# Substitutions in a nanobody against a mycobacterial condensation domain

An aspartate, followed by a glycine and a proline, puts a negative charge in a loop just beyond a largely hydrophobic strand. It belongs to the target, a condensation domain-containing protein from Mycobacterium marinum. The binder was a 112-residue nanobody.

Target sequence: VVLHLDGPLDTEALRAALDDLITRHETLRTRFSTTSEGIGYQDILTPNQANLSWHVVDARGWTPQHLHTAIDEATNYHFDLAAEIPIRATILHTAPHQHVLVLLIHRIAADGWSLGPLARDLDTAYTARLHGHPPAWVPLPVHY

Starting nanobody: EVQLVESGGGLVQAGGSLRLSCVASGITDGLAYMAWYRQPPGNERDWVATIFLGITNYADSVKGRFTVSRDNAKNTLYLQMNSLEPEDTATYYCWDRITEIWGQGTLVTVSS

All structures and outcomes here were computed, and none was checked by experiment. Numbering runs sequentially along each chain and follows no antibody scheme. Each mutant was made from, and compared with, the best design so far, called the reference. Substituted residues always belong to the nanobody.

## A32Y and T56Y

Tyrosines replaced A32 in CDR1 and T56 in CDR2. Neither had known contacts, because the starting nanobody could not be placed reliably on the target. The mutant was predicted to bind worse and was dropped. Its placement was also uncertain, so contacts offered no explanation.

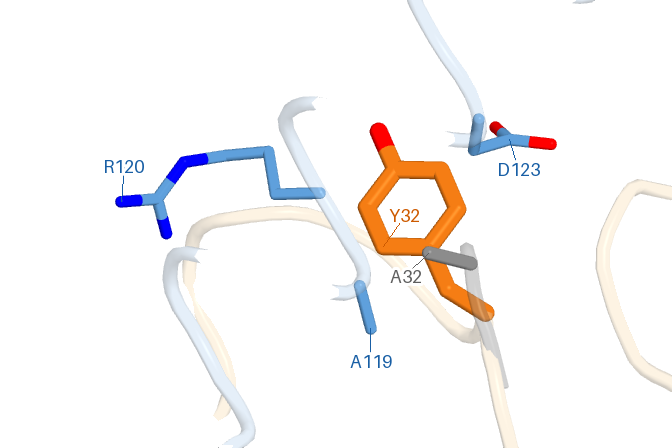
A32Y near target A119, R120 and D123, with the old side chain gray, the new one orange and target residues blue. In every panel, a dashed line is a polar contact in that particular model; the text follows the consensus of the predictions, so the two can differ.

## Y33F, L53M and I55W

Y33 in CDR1 lost its hydroxyl, while L53 and I55 in CDR2 became methionine and tryptophan. None had an established partner. Computed binding went down, and the starting design remained the reference. No dependable interface emerged to show why.

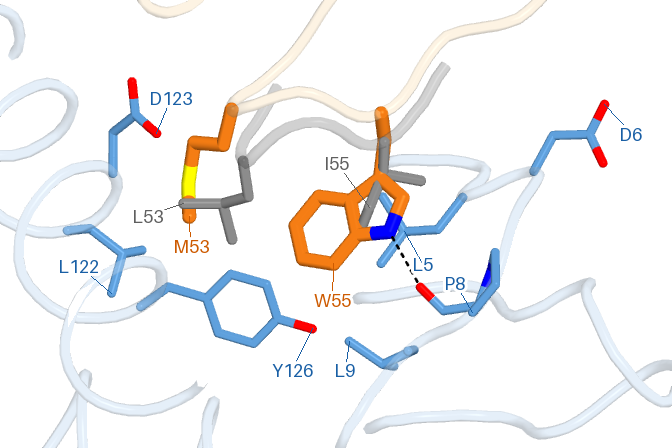
I55W and L53M near target L5, L9, L122 and Y126.

## D29Y, N57S and T99E

One substitution fell in each CDR, all at positions without defined contacts. The mutant ranked about level with the reference and was not kept. Its position on the target remained unresolved.

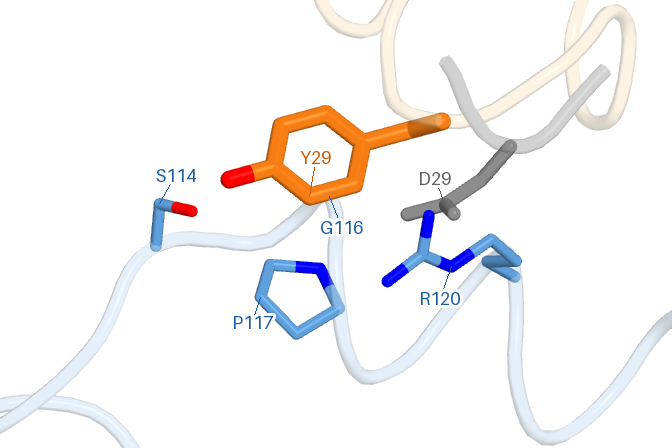
D29Y near target G116, P117 and R120, with the old binder laid onto the new pose.

## T56P and T99R

Two threonines with no known partners became proline in CDR2 and arginine in CDR3. Predicted affinity increased greatly, and this mutant became the reference.

The nanobody now had a well-defined pose. P56 rested against the loop aspartate, target D6, and formed a backbone-to-backbone hydrogen bond with it, whereas R99 made no consistent contact. Proline restricts backbone rotation and may have held CDR2 in a shape suited to the target loop, although neither substitution was tested alone.

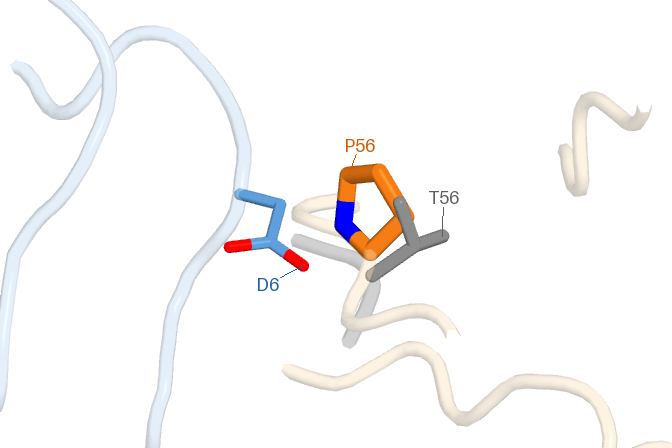
T56P beside target D6.

## Y33H, I55N and Y58R

These substitutions made three side chains more polar. Y33 had leaned on target L3, and I55 on target L5, G7 and L9, while the backbone of Y58 in CDR2 had hydrogen-bonded to target D6. The mutant was a far poorer predicted binder and was discarded.

It could no longer be placed with confidence. Polar groups pay a price for leaving water, and the target's leucine side chains probably offered no hydrogen bonds in return.

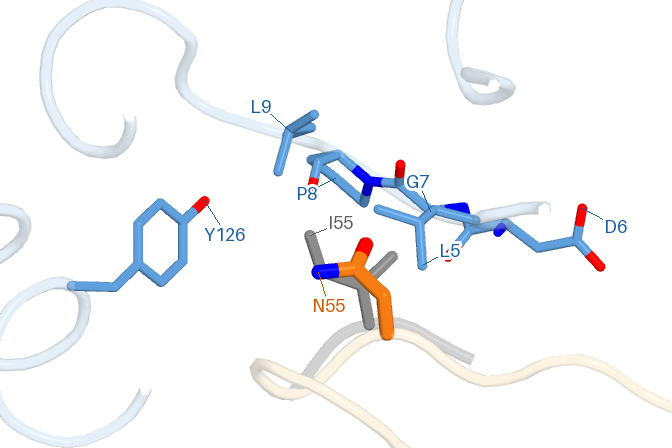
I55N near target L5, G7, L9 and Y126.

## D29F, A32P and N57S

In CDR1, D29 had formed a salt bridge with target R120, and A32 had touched target R120 and D123. N57 in CDR2 had rested on target H4. With all three replaced, the mutant was predicted to bind better and became the reference.

F29 spread over target G116, P117 and R120, P32 met target A119 and D123, and S57 hydrogen-bonded to the backbone of target H4. Nanobody I55 gained target Y126 and P56 gained target G7, though I98 lost target G116. Closer packing along the helix and loop may have outweighed the lost salt bridge, which would have been weak if exposed to water.

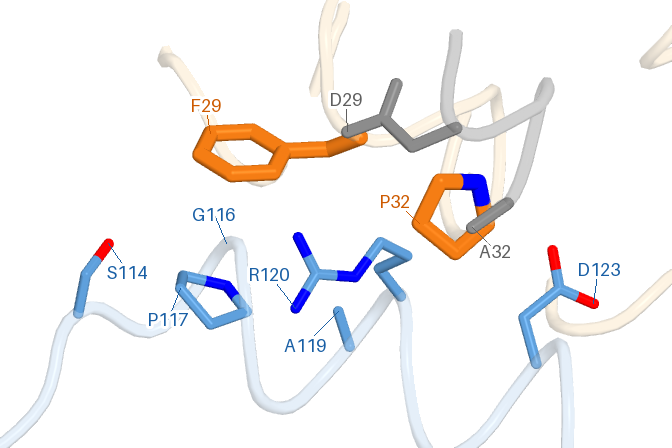
A32P and D29F near target G116, P117, A119, R120 and D123.

## F29H, S57A and R97E

F29 had covered target G116, P117 and R120, and S57 had bonded to the backbone of target H4. R97 in CDR3, whose charge was reversed, had no steady partner. Computed binding went up, and all three substitutions were carried into the new reference.

H29 retained only target R120, A57 just grazed target H4, L5 and D6, and E97 had no regular contact. These contacts did not explain the gain, but they suggested that the serine's hydrogen bond was dispensable.

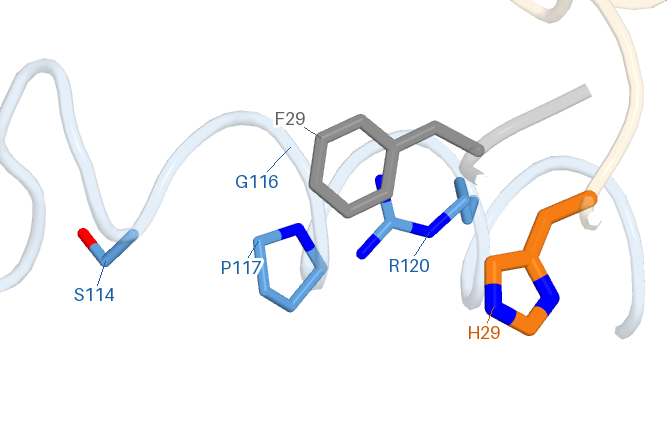
F29H near target G116, P117 and R120.

## P32R, L53Y and I55L

P32 had sat against target A119 and D123, and L53 against target L122, D123 and Y126. I55 had reached from target L5, G7 and L9 across to Y126. The mutant ranked far lower and was set aside.

No reliable pose remained. Arginine and tyrosine may have been too bulky against the helix, while leucine branches farther from the backbone than isoleucine and may have fitted differently.

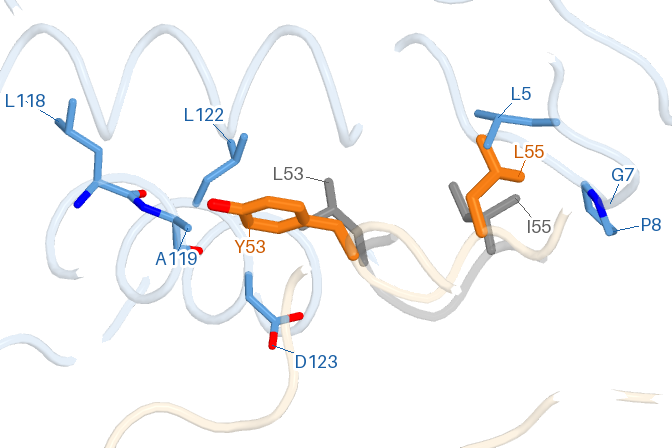
L53Y and I55L near target L5, G7, L122 and D123, with the mutant laid onto the reference pose.

## H29D, P56N and I98E

H29 had touched target R120, P56 had bonded to target D6 and rested on G7, and I98 in CDR3 had contacted target A119. Predicted affinity decreased sharply, leaving the reference unchanged.

The mutant's placement was uncertain. An earlier reference had held its pose with D29, so the likelier causes were losing the rigid proline or putting a charge against the target alanine's methyl group.

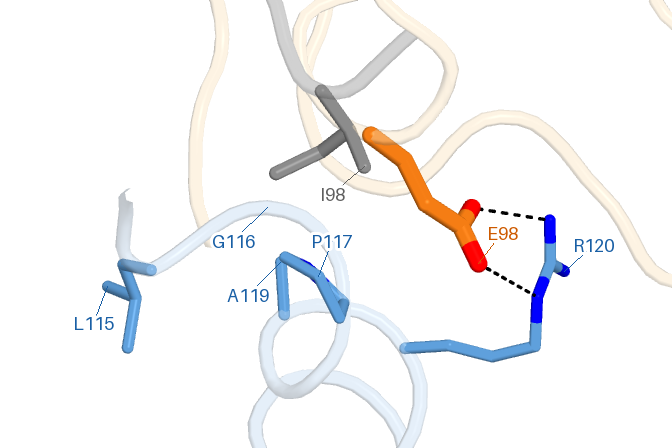
I98E near target L115, G116, A119 and R120.

## Y33K and I98V

Lysine replaced Y33, which had lain over target V1 and L3, and valine shortened I98, the partner of target A119. The mutant was predicted to bind much worse and was not kept.

Its interface could not be resolved. A flexible, charged side chain was probably a poor substitute for a ring on the hydrophobic strand, and valine may have fallen short of the helix.

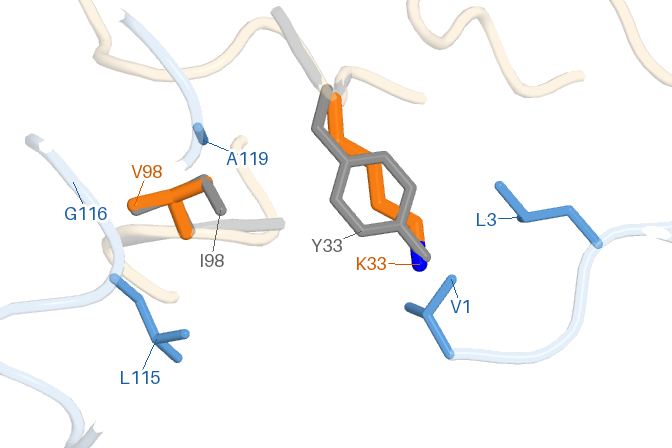
I98V and Y33K near target V1, L3 and A119, with the mutant laid onto the reference pose.

## F52I and I98Y

F52 in CDR2 had nestled against target L3 and L101, both in strands, and I98 had met target A119. Computed binding went down steeply, so the reference stood.

No trustworthy pose was found. Isoleucine may have lacked the ring's reach toward the two leucines, or tyrosine may have crowded the helix.

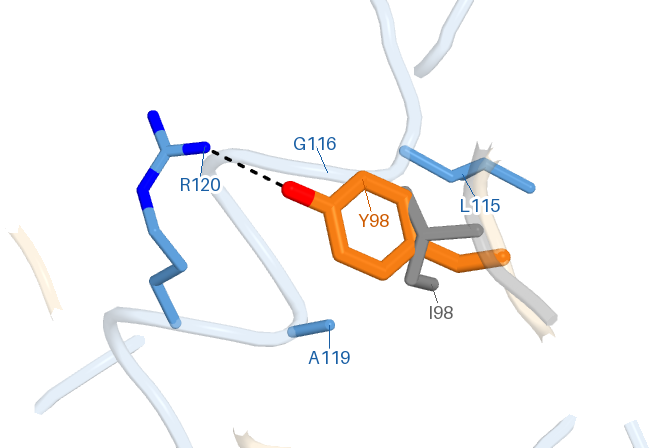
I98Y near target L115, G116, A119 and R120.

## F52L and Y58R

F52 had contacted target L3 and L101, while Y58 had both rested on target D6 and bonded to it through its backbone. This mutant ranked far below the reference and was dropped.

The nanobody shifted on the target. L52 moved to target A119, and R58 formed a salt bridge with target D6 and a backbone-to-backbone hydrogen bond with H4. Nanobody Y33 picked up target R120 and D123, and framework W47 reached target L3, but H29 and P32 lost their helix contacts. The new interactions apparently did not make up for the original fit.

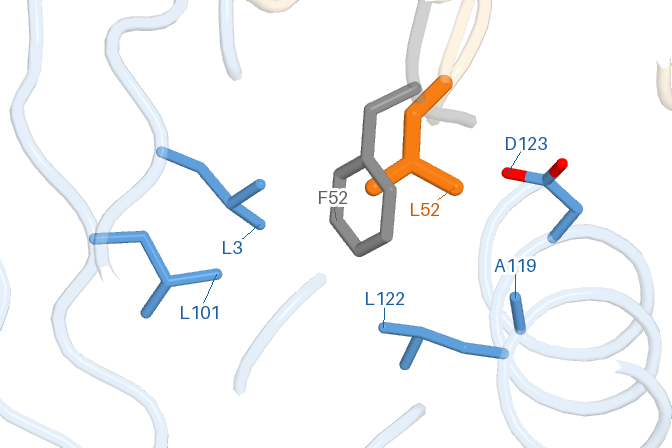
F52L near target L3, L101 and A119.

## L53N and I55L

L53 had lain against target L122, D123 and Y126, and I55 against target L5, G7, L9 and Y126. Their replacement gave a much poorer predicted binder, which was discarded.

The pose became unreliable. Asparagine is close to leucine in size, so its polarity may have been the problem. However, I55L was shared with the L53Y mutant and could have caused both losses.

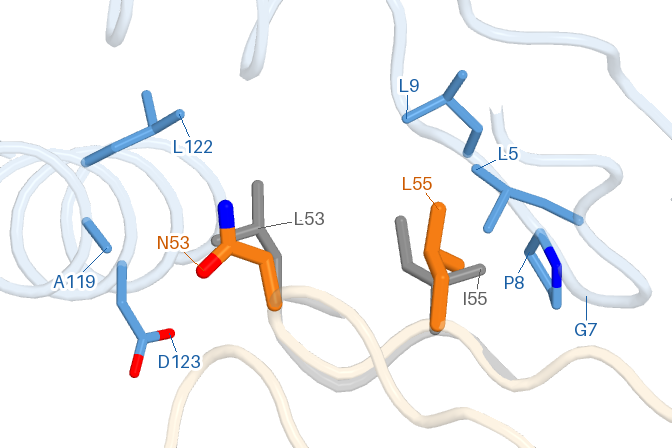
I55L and L53N near target L5, G7, L122 and D123, with the mutant laid onto the reference pose.

## T50V, P56A and Y58V

All three substitutions lay in CDR2. T50 had only brushed target L3, while P56 and Y58 had both touched and hydrogen-bonded to target D6. Predicted affinity decreased markedly, and the reference was retained.

The mutant had no dependable placement. Alanine and valine can still make backbone hydrogen bonds, so the original side chains may have mattered by positioning the backbone and shielding those bonds.

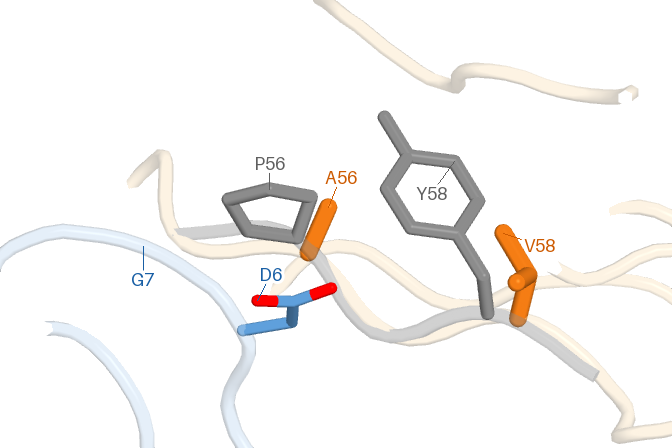
P56A and Y58V near target D6 and G7.

## L53V, Y58K and R99M

L53 had touched target L122, D123 and Y126, Y58 had engaged target D6, and R99 had no stable partner. The mutant was predicted to bind far worse and was not carried forward.

The shorter V53 kept target L122 and D123 but missed Y126. K58 formed a salt bridge with target D6, while framework K63 lost its own. Nanobody I55 came away from target G7 and L9, though I98 regained target G116. The likely net effect was looser packing, with one salt bridge merely exchanged for another.

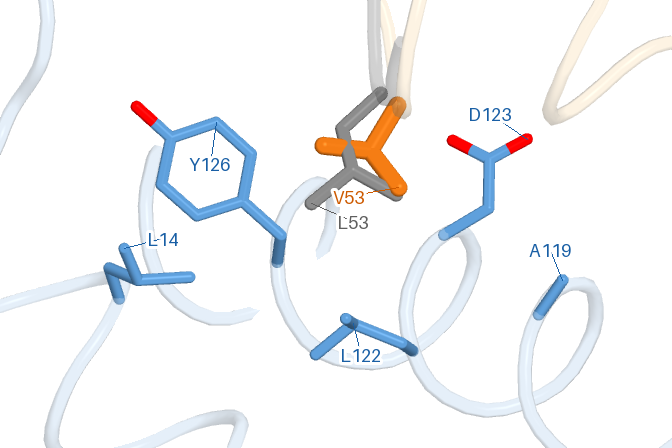
L53V near target L122, D123 and Y126.

## Y33L, I55A and Y58L

Smaller aliphatic side chains replaced Y33, which had covered target V1 and L3, I55, which had spanned target L5, G7, L9 and Y126, and Y58, which had lain on target D6. Computed binding went down by a wide margin, and the reference stayed.

The nanobody could not be positioned reliably. All three replacements were hydrophobic, suggesting that size and shape mattered too.

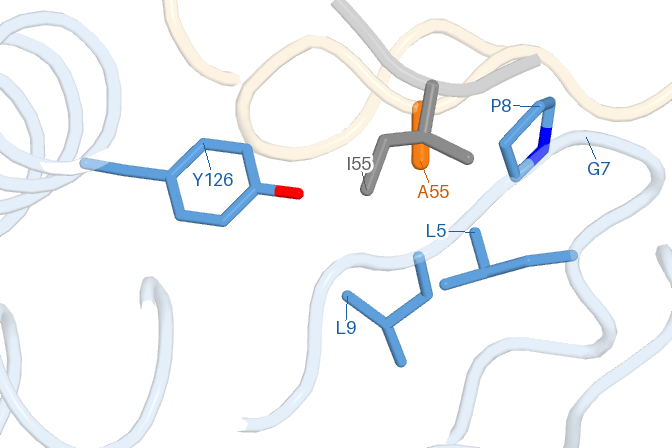
I55A near target L5, G7, L9 and Y126, with the mutant laid onto the reference pose.

## The resulting design

The best design was the F29H, S57A and R97E mutant. Relative to the start it carried D29H, A32P, T56P, N57A, R97E and T99R, and it was predicted to bind far better, with a confidently modelled interface.

Final nanobody: EVQLVESGGGLVQAGGSLRLSCVASGITHGLPYMAWYRQPPGNERDWVATIFLGIPAYADSVKGRFTVSRDNAKNTLYLQMNSLEPEDTATYYCWDEIREIWGQGTLVTVSS

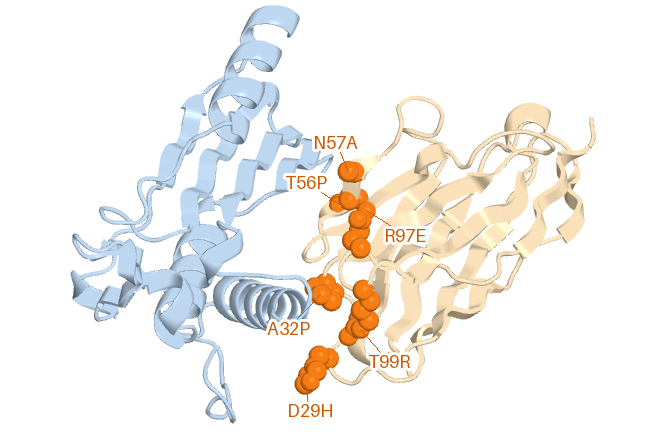
The whole final complex, with the target pale blue, the nanobody pale orange and side chains differing from the start as orange spheres.

## What the predictions favor for this target

Every mutant combined substitutions, so preferences at single positions are inferences.

CDR2 carried much of the interface. The predictions favored proline at 56 and tyrosine at 58, both hydrogen-bonding through their backbones to target D6, with framework K63 supplying a salt bridge. They also favored hydrophobic side chains of particular shapes: F52 against target L3 and L101, L53 against target L122 and Y126, and I55 between the target's loop and Y126. From CDR1, Y33 laid a ring over target V1 and L3.

Along the helix, the predictions favored a compact P32 and an aliphatic I98 against target A119, with H29 on target R120. Framework R70 and N72 met target D123 through a salt bridge and a hydrogen bond, but were never varied. Positions 29 and 57 tolerated several side chains, and 97 and 99 made no steady contact.

The changes to avoid are polar groups against the hydrophobic patch, resizing its partners, and replacing P56. Mutants with a positive charge at 58 also ranked far lower, even when it formed a salt bridge with target D6.